The target was a GNAT family acetyltransferase from Eubacteriales.

Target sequence: MTAEHTIRKMKAEDLDVVMEIWLDTNMRAHNFISQSYWEDNVQSVRDMISKAEVYVWEEDIGGAIRGFIGLCGNDVGGIFVSSTAQSAGIGSALMAHVKKIRQSLTLTVYEKNKRAVRFYEHERFRIKSETVDENTKEKEFIMVWKAQGQTD

Starting antibody Fv, with VH and VL each numbered sequentially: VH: QVQLVQSGAEVKKPGASVKVSCKASGYTSTKSILNWMRQAPGQGLEWMGWIFTENGMTTYADKFQGRVTFTLDTSISTAYMELSRLRSDDTAVYYCARFEEDEDTGKYTMIWGQGTLVTVSS VL: DVVMTQSPLSLPVTLGQPASISCRSSQSLRRGFVPRGLHWYLQKPGQSPQLLIYEVSYRASGVPDRFSGSGSGTDFTLKISRVEAEDVGVYYCMQQLEVPYTFGQGTKLEIK

Computed backbone of the complex, before any changes:
């Protein structure tokens, strides 16, 4: 069952919740990277998110923010869904929103983050290339999506 | 302590190829990125690409795509950079370099080879 | 390609005084939302380059704590709190986020 929700631009008052989701999600999804890596970057990430194009998924009842998607140009900085959310499809709803306002998207995702890779493939991203994150030494995919004509 | 020792200086004519070796001594991680850079006389640094030592995956700067090849011989802990169809503006010192983590502190350093001068002249 | 622009290109400094070098990238340097992929190197006369700062602000192993790095987005700074004679050389910033990786032009630090 899809919870009733609103996808809207992030407001300044949302930043604390957005940062909690960011930190928790990255630590859970990337257990092959030390937790101190994520914790050490909280303030820098907070500064960048506060200036980025961010859309939040907000429950209509109660106003709880359960996820967000961040963009820098056509680059998806990430899609982050609260671990306490029960809803399937929050990520898809956030992605659908940004696909309406972009002709193409690109992103980078760790190969070991199998769930995220499968999600992006389901969202019609394709693997363009591979690289290695020199800081973490972990393999990554560079994935792309393009708005397609009526034949697709 | 990891050290990178490169092959000696070379003089080549335009149109030839050069193959520079980079031998690692000491214990090294098999999960490492080895970068190749060059520096023309009196100029700054230019990145050419890297090779991942675990599986031989390569990335080349577009400028060198089609002329450069990175390879590994893991049996002797040696990497190679081969640059073909040399031109006079390929005259430079060529470096191999890799990040190395200090296991005790978790801090990184970067180990550089001593450099290999390749002179391309007619 | 991402263009890295250093300032100043020549930096004469009195021993014991602070020094500051600026590096500006033509694109924001980040992965996801983490500022990253910005490194600082020192090339002393006649030597191979050596890593000073990696990932914007982390000192490389063996680098004295008088060196510090900071910045985000497109603006980055290397600071030396008290310049010593051994600090002479050419300083490069490098972005290692977008292929091809690119260096700044270099800043030659000299003792007055």
């Amino acid at each position: 069952m899809t919870a009733e929700h609103t996808i809207r631009k992030m407001k300044a008052e949302d930043l604390d919740v957005v940062m909690e989701i960011w930190l928790d999600t990255n630590m859970r999804a990337h257990n092959f990277i030390s937790q101190s890596y994520w914790e050490d970057n909280v303030q820098s990430v907070r500064d960048m998110i506060s200036k980025a194009e961010v859309y939040v998924w907000e429950e209509d009842i109660g106003g709880a923010i359960r996820g967000f998607i961040g963009l820098c140009g056509n680059d998806v900085g990430g899609i982050f869904v609260s671990s306490t959310a029960q809803s399937a499809g929050i990520g898809s709803a956030l992605m659908a929103h940004v696909k309406k306002i972009r002709q193409s998207l690109t992103l980078t995702v760790y190969e070991k983050n199998k769930r995220a890779v499968r999600f992006y493939e389901h969202e019609r991203f394709r693997i363009k290339s591979e690289t290695v994150d020199e800081n973490t030494k972990e393999k990554e995919f560079i994935m792309v999506w393009k708005a397609q004509g009526q034949t697709d | 302590q990891v050290q990178l020792v490169q092959s000696g200086a070379e003089v080549k004519k335009p149109g030839a190829s050069v193959k520079v070796s980079c031998k690692a001594s000491g214990y090294t991680s098999t999960k490492s990125i080895l970068n190749w850079m060059r520096q023309a006389p009196g100029q700054g640094l230019e990145w050419m690409g890297w090779i991942f030592t675990e599986n031989g995956m390569t990335t080349y700067a577009d400028k060198f795509q089609g002329r450069v090849t990175f390879t590994l011989d893991t049996s002797i802990s040696t990497a190679y950079m081969e640059l073909s169809r040399l031109r006079s503006d390929d005259t430079a010192v060529y470096y191999c370099a890799r990040f190395e983590e200090d296991e005790d502190t978790g801090k990184y350093t970067m180990i550089w080879g001593q450099g290999t001068l390749v002179t391309v002249s007619s | 390609d991402v263009v890295m622009t250093q300032s100043p290109l020549s930096l004469p400094v009195t021993l014991g005084q602070p020094a500051s070098i600026s590096c500006r990238s033509s694109q924001s340097l980040r992965r996801g939302f983490v500022p990253r992929g910005l490194h600082w190197y020192l090339q002393k006369p006649g030597q191979s380059p050596q890593l000073l700062i990696y990932e914007v602000s982390y000192r490389a192993s063996g680098v004295p704590d008088r060196f510090s790095g900071s910045g985000s987005g497109t603006d980055f700074t290397l600071k030396i709190s008290r310049v010593e004679a051994e600090d002479v050389g050419v300083y490069y910033c490098m972005q290692q986020l977008e292929v091809p990786y690119t260096f700044g032009q270099g800043t030659k630090l000299e003792i007055k």

Every gain, loss and neutral effect described here, like every structure, was computed rather than measured.

## Round 1: VL 30 and 35

VL Arg30Asn + Pro35Ala scored below the starting design. VL Arg30 had formed a salt bridge with target Asp75 and lain against Met48 and Cys72, while VL Pro35 had rested on target Ser44 and Met48. The variant could not be placed reliably, and the effects of losing a charge and a loop-stiffening proline were inseparable.

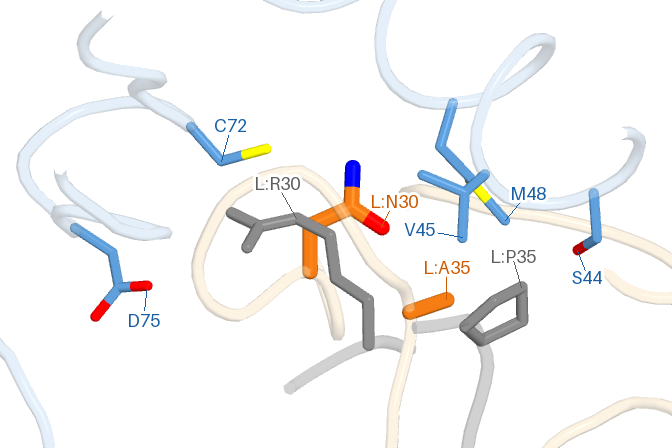
VL Arg30Asn + Pro35Ala near target Ser44, Met48, Cys72 and Asp75, with old side chains gray, new ones orange and target residues blue. Throughout, dashed lines are the polar contacts of just the one model drawn; the discussion ignores those that don't recur across predictions.

## Round 2: VL 30

VL Arg30Leu was predicted to impair binding. Leucine could in principle suit target Met48 and Cys72, but it cannot pair with Asp75. No dependable model of the complex emerged to show what it touched.

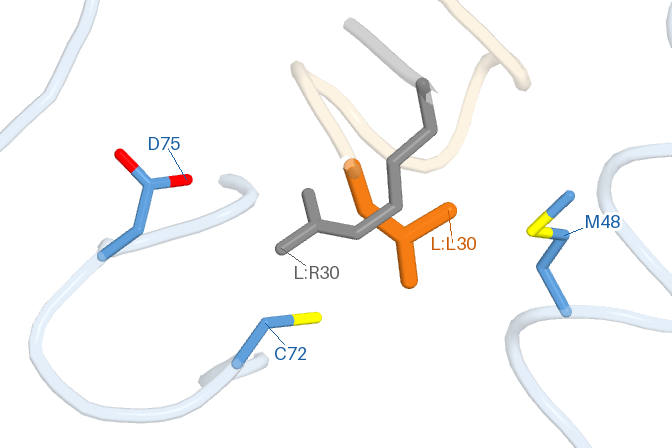
VL Arg30Leu beside target Met48, Cys72 and Asp75.

## Round 3: VL 30

With VL Arg30Met, predicted affinity decreased, and the starting design remained the incumbent. The binding geometry was again uncertain. Methionine retains much of arginine's reach and flexibility, so the charged, hydrogen-bonding tip was plausibly what all three replacements lacked.

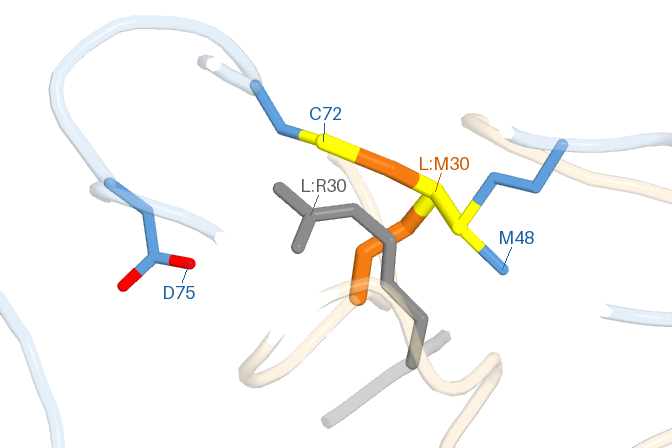
VL Arg30Met beside target Met48, Cys72 and Asp75.

## Round 4: VH 99 and VL 34

VH Phe99Met + VL Val34Leu was computed to be favorable and became the incumbent. VL Leu34 kept valine's contacts with target Asn41 and Val45 and extended to Trp22 and Tyr37. VH residue 99 only grazed target Glu134 and Lys137, before and after. Fuller coverage of the helical patch was a possible cause, although neither change was tested alone.

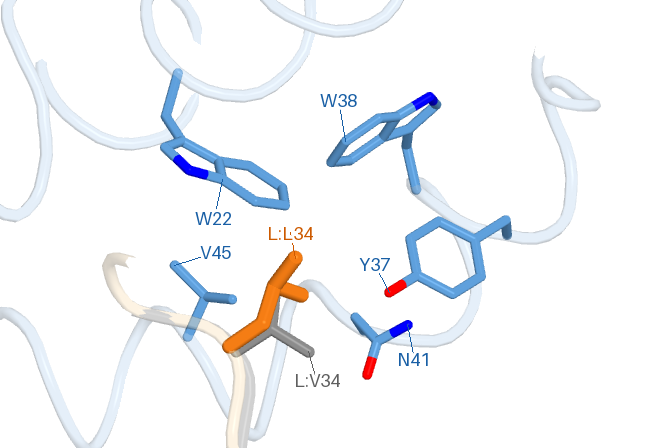
VL Val34Leu among target Trp22, Tyr37, Asn41 and Val45.

## Round 5: VH 108

VH Tyr108Lys increased predicted affinity and was carried forward. Lysine, like tyrosine, hydrogen-bonded from CDR-H3 to the backbone of target Asn135. Elsewhere, VL Phe33 regained contact with target Val45, and VL Leu34 lost target Tyr37. These shifts did not clearly explain the gain, though a positive charge may have suited the nearby target Asp133 and Glu134.

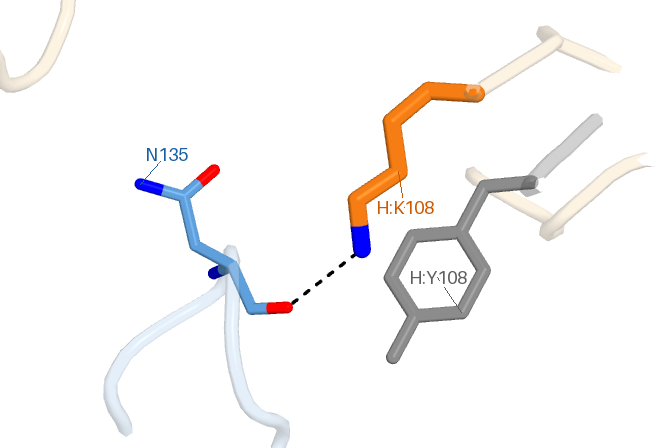
VH Tyr108Lys next to target Asn135.

## Round 6: VH 31 and 105

VH Lys31Arg + Thr105Ser scored about level with the incumbent and was not retained. Arginine preserved the salt bridge to target Glu138 and the packing against Lys137, added a hydrogen bond to the Lys137 backbone, and avoided a close approach to the like-charged Lys112. VH residue 105 made no lasting contact in either form. The apparently tidier contacts thus brought no net predicted benefit.

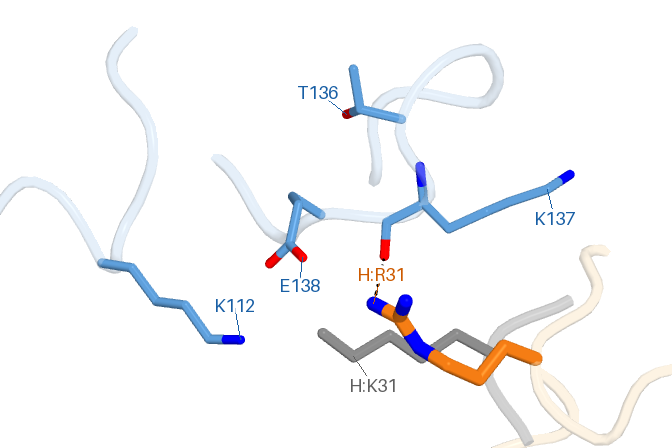
VH Lys31Arg with target Lys112, Lys137 and Glu138.

## Round 7: VL 33

VL Phe33Tyr was computed to be unfavorable. Phenylalanine had occupied a largely nonpolar site formed by target Val45, Ile49, Gly70, Gly77 and Phe80. Tyrosine lost Phe80 and met Met48 and Ala52 instead, while VL Leu34 recovered target Tyr37. The site probably accommodated the hydroxyl poorly, displacing the ring.

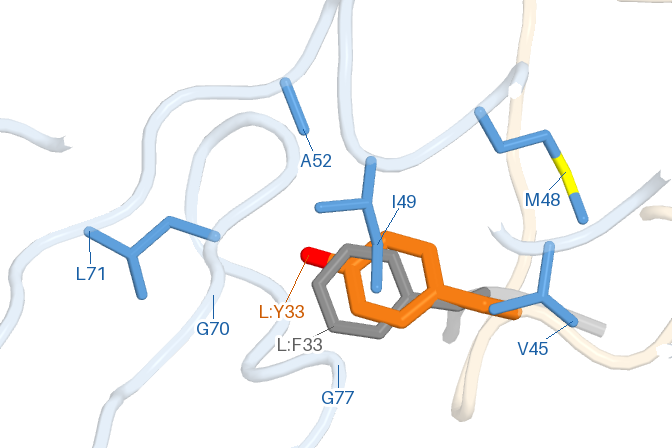
VL Phe33Tyr among target Val45, Met48, Ile49, Ala52, Gly70 and Gly77.

## Round 8: VL 34

VL Leu34Trp lowered predicted affinity. Despite its size, tryptophan packed against just the same target residues, Asn41 and Val45. Meanwhile, VL Arg31 lost its packing with target Thr108, as did VL Glu55 with target Asn135, suggesting that the bulky ring disturbed the surrounding fit.

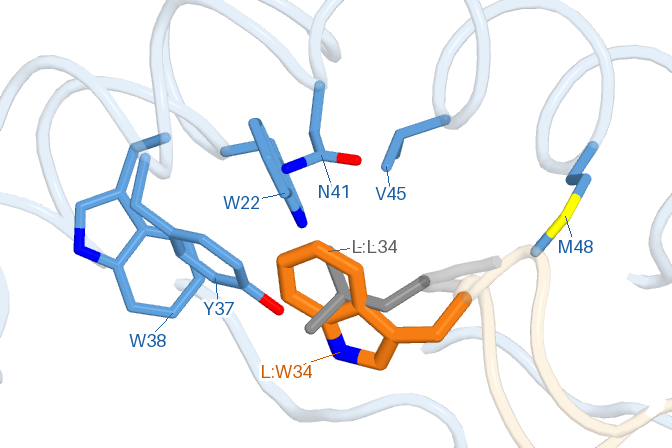
VL Leu34Trp near target Trp22, Tyr37, Asn41 and Val45.

## Round 9: VL 31

VL Arg31Leu scored far below the incumbent. The arginine had lain against target Thr108 and, in the starting design, paired with Glu140. A shorter, nonpolar side chain may have been ill suited to this polar surface, but no reliable complex was obtained to confirm it.

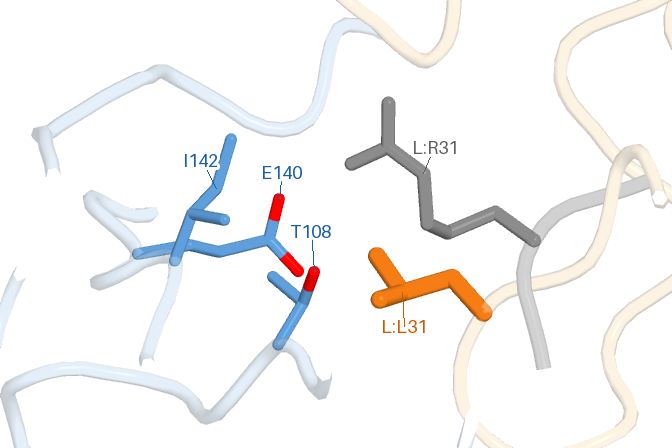
VL Arg31Leu near target Thr108, Glu140 and Ile142.

## Round 10: VH 35 and VL 31

VH Asn35Arg + VL Arg31Trp was predicted to impair binding. VH Arg35 formed a salt bridge with target Glu134, which asparagine had scarcely reached. VL Trp31 kept the packing against target Thr108, hydrogen-bonded to it and touched Glu140. These added contacts did not account for the decline, which could have arisen from either change.

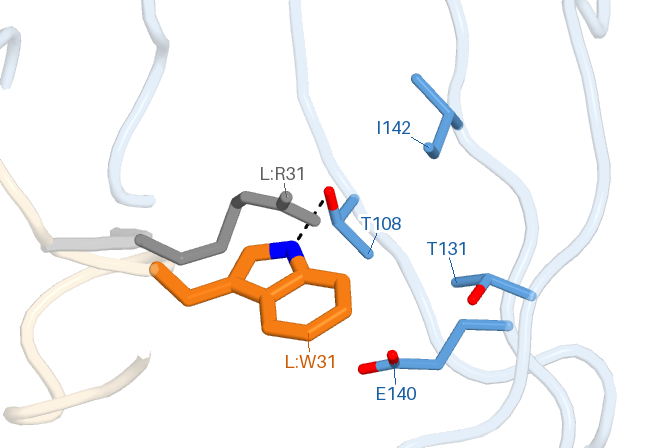
VL Arg31Trp with target Thr108, Thr131, Glu140 and Ile142.

## Round 11: VH 52 and 55

With VH Phe52Tyr + Asn55Trp, predicted affinity decreased sharply. VH Phe52 had covered target Val132, and VH Asn55 had brushed target Lys139. Enlarging both may have crowded CDR-H2, although the variant's placement was too uncertain to tell.

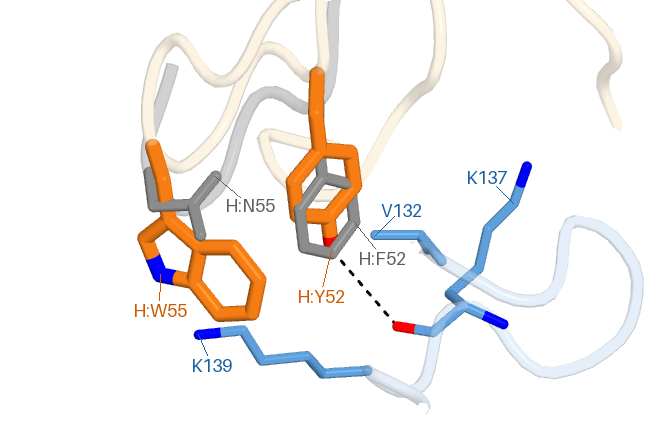
VH Phe52Tyr + Asn55Trp near target Val132, Lys137 and Lys139.

## Round 12: VH 31 and VL 30

VH Lys31Gln + VL Arg30Leu scored below the incumbent. Glutamine removed the like-charge approach to target Lys112, but forfeited the Glu138 salt bridge and most contact with Lys137. Leucine touched target Met48 as well as Cys72, while VL Leu34 gained target Tyr37 and VL Phe33 lost target Val45. Either change could have been responsible. In this incumbent, VL Arg30 contacted only target Cys72, so loss of the Asp75 salt bridge was not the explanation here.

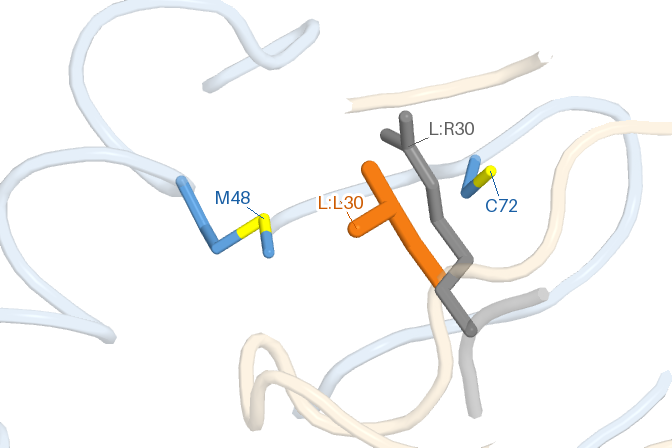
VL Arg30Leu against target Met48 and Cys72.

## Round 13: VH 55

VH Asn55Asp was predicted to improve binding and gave the new incumbent. A glancing contact with target Lys139 became a salt bridge. VL Leu34 also regained target Tyr37, and VL Tyr58 hydrogen-bonded to target Ser44. Because aspartate and asparagine are nearly the same size, charge complementarity was the likeliest cause.

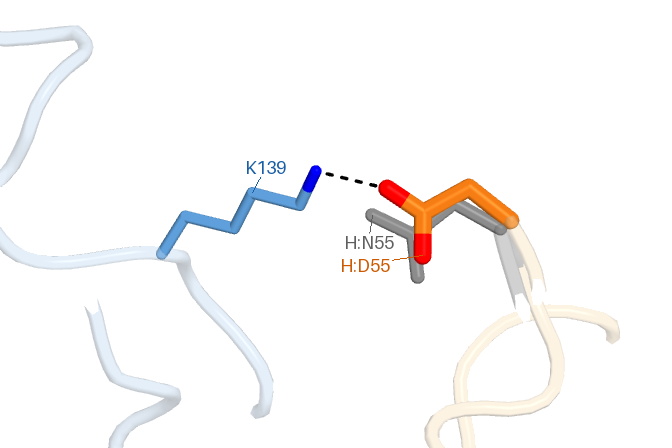
VH Asn55Asp beside target Lys139.

## Round 14: VH 110 and VL 96

VH Met110Lys + VL Gln96Asn scored above the incumbent and replaced it. Methionine had made no consistent contact, whereas lysine formed a salt bridge with target Glu134. The shorter VL Asn96 preserved a hydrogen bond to that glutamate, and VH Asn35 gained one. VH Ile33 also reached target Lys137, and VH Met57 exchanged target Thr131 for Lys139. A fuller polar network around Glu134 probably helped, though the changes were not assessed separately.

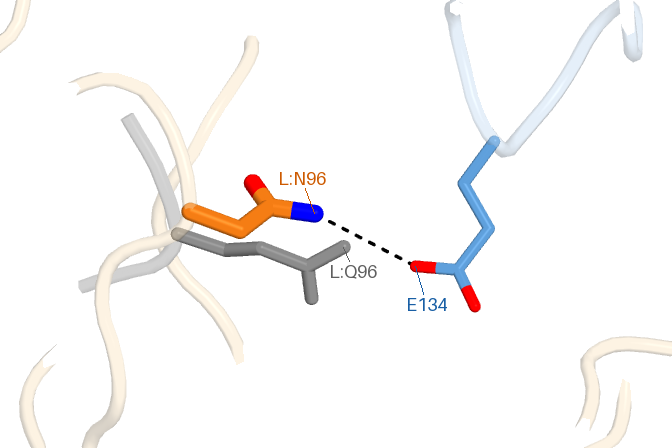
VL Gln96Asn beside target Glu134.

## Round 15: VH 33 and 52

VH Ile33Lys + Phe52Tyr was computed to be strongly unfavorable. Lysine kept isoleucine's packing against target Val132 and Glu134 and hydrogen-bonded to Thr131 and the Val132 backbone, but lost Lys137. Tyrosine, like phenylalanine, touched target Val132 and Lys139. VH Lys31 lost its contacts, including the salt bridge to target Glu138, although VL Arg30 recovered target Met48 and Asp75.

Burying polar groups around Val132 may have been costly. Both variants containing VH Tyr52 fared very poorly, but neither isolated it.

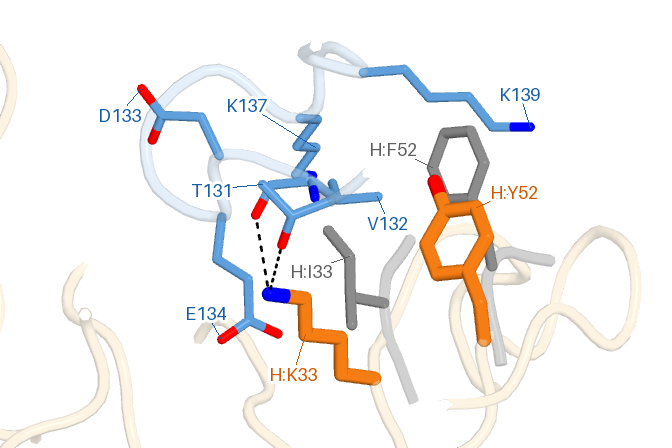
VH Ile33Lys + Phe52Tyr with target Thr131, Val132, Glu134, Lys137 and Lys139.

## Round 16: VL 32

VL Gly32Arg decreased predicted affinity and was not kept. Glycine's backbone hydrogen bond to target Asp75 gave way to salt bridges with Asp133 and Glu140, plus packing and a hydrogen bond with Tyr110. VL Arg31 gained a salt bridge to target Glu140 but lost its hydrogen bond to Thr108, and VL Arg36 no longer packed against target Asp133. Packing gained at target Met48 and Thr131 did not compensate. CDR-L1 may have depended on glycine's small size and backbone freedom.

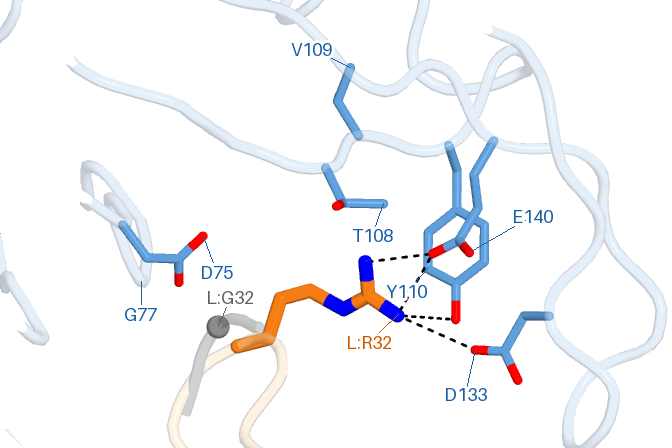
VL Gly32Arg among target Asp75, Thr108, Tyr110, Asp133 and Glu140.

## The resulting design

The incumbent from round 14 was the best design overall and scored far above the start. It carried VH Asn55Asp + Phe99Met + Tyr108Lys + Met110Lys and VL Val34Leu + Gln96Asn.

Final sequence: VH: QVQLVQSGAEVKKPGASVKVSCKASGYTSTKSILNWMRQAPGQGLEWMGWIFTEDGMTTYADKFQGRVTFTLDTSISTAYMELSRLRSDDTAVYYCARMEEDEDTGKKTKIWGQGTLVTVSS VL: DVVMTQSPLSLPVTLGQPASISCRSSQSLRRGFLPRGLHWYLQKPGQSPQLLIYEVSYRASGVPDRFSGSGSGTDFTLKISRVEAEDVGVYYCMQNLEVPYTFGQGTKLEIK

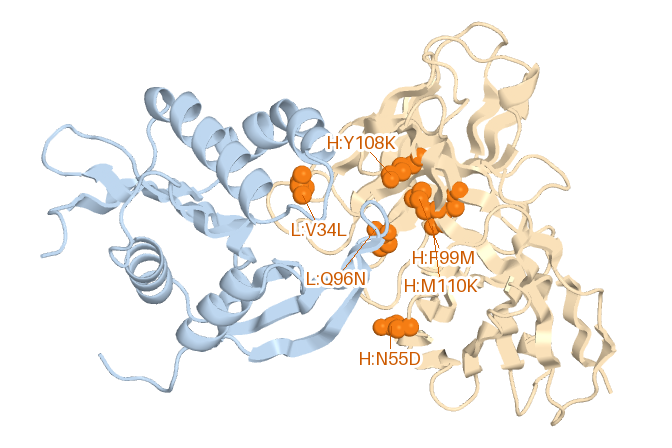
The final complex, with the target pale blue, the binder pale orange and side chains differing from the start as orange spheres.

The predictions favored a binder that engaged two regions of the target. In the first, CDR-L1 supplied nonpolar side chains of fitting size: VL Phe33 against target Val45, Ile49 and Phe80, and VL Leu34 against target Tyr37, Asn41 and Val45. Beside them, arginine was preferred at VL 30 and 31, and glycine at VL 32.

In the second region, from target Val132 to Lys139, the favored design matched charges around a hydrophobic contact. VH Lys110, VH Asn35 and VL Asn96 surrounded target Glu134, VH Lys31 paired with target Glu138, and VH Asp55 with target Lys139. VH Lys108 hydrogen-bonded to the backbone of target Asn135, while VH Ile33 and Phe52 covered target Val132.

The predictions disfavored neutral replacements at VL 30 or 31, a hydroxyl at VL 33, tryptophan at VL 34, arginine at VL 32, and more polar residues at VH 33 and 52 together. Additional contacts were not enough in themselves, particularly when established ones were lost in exchange.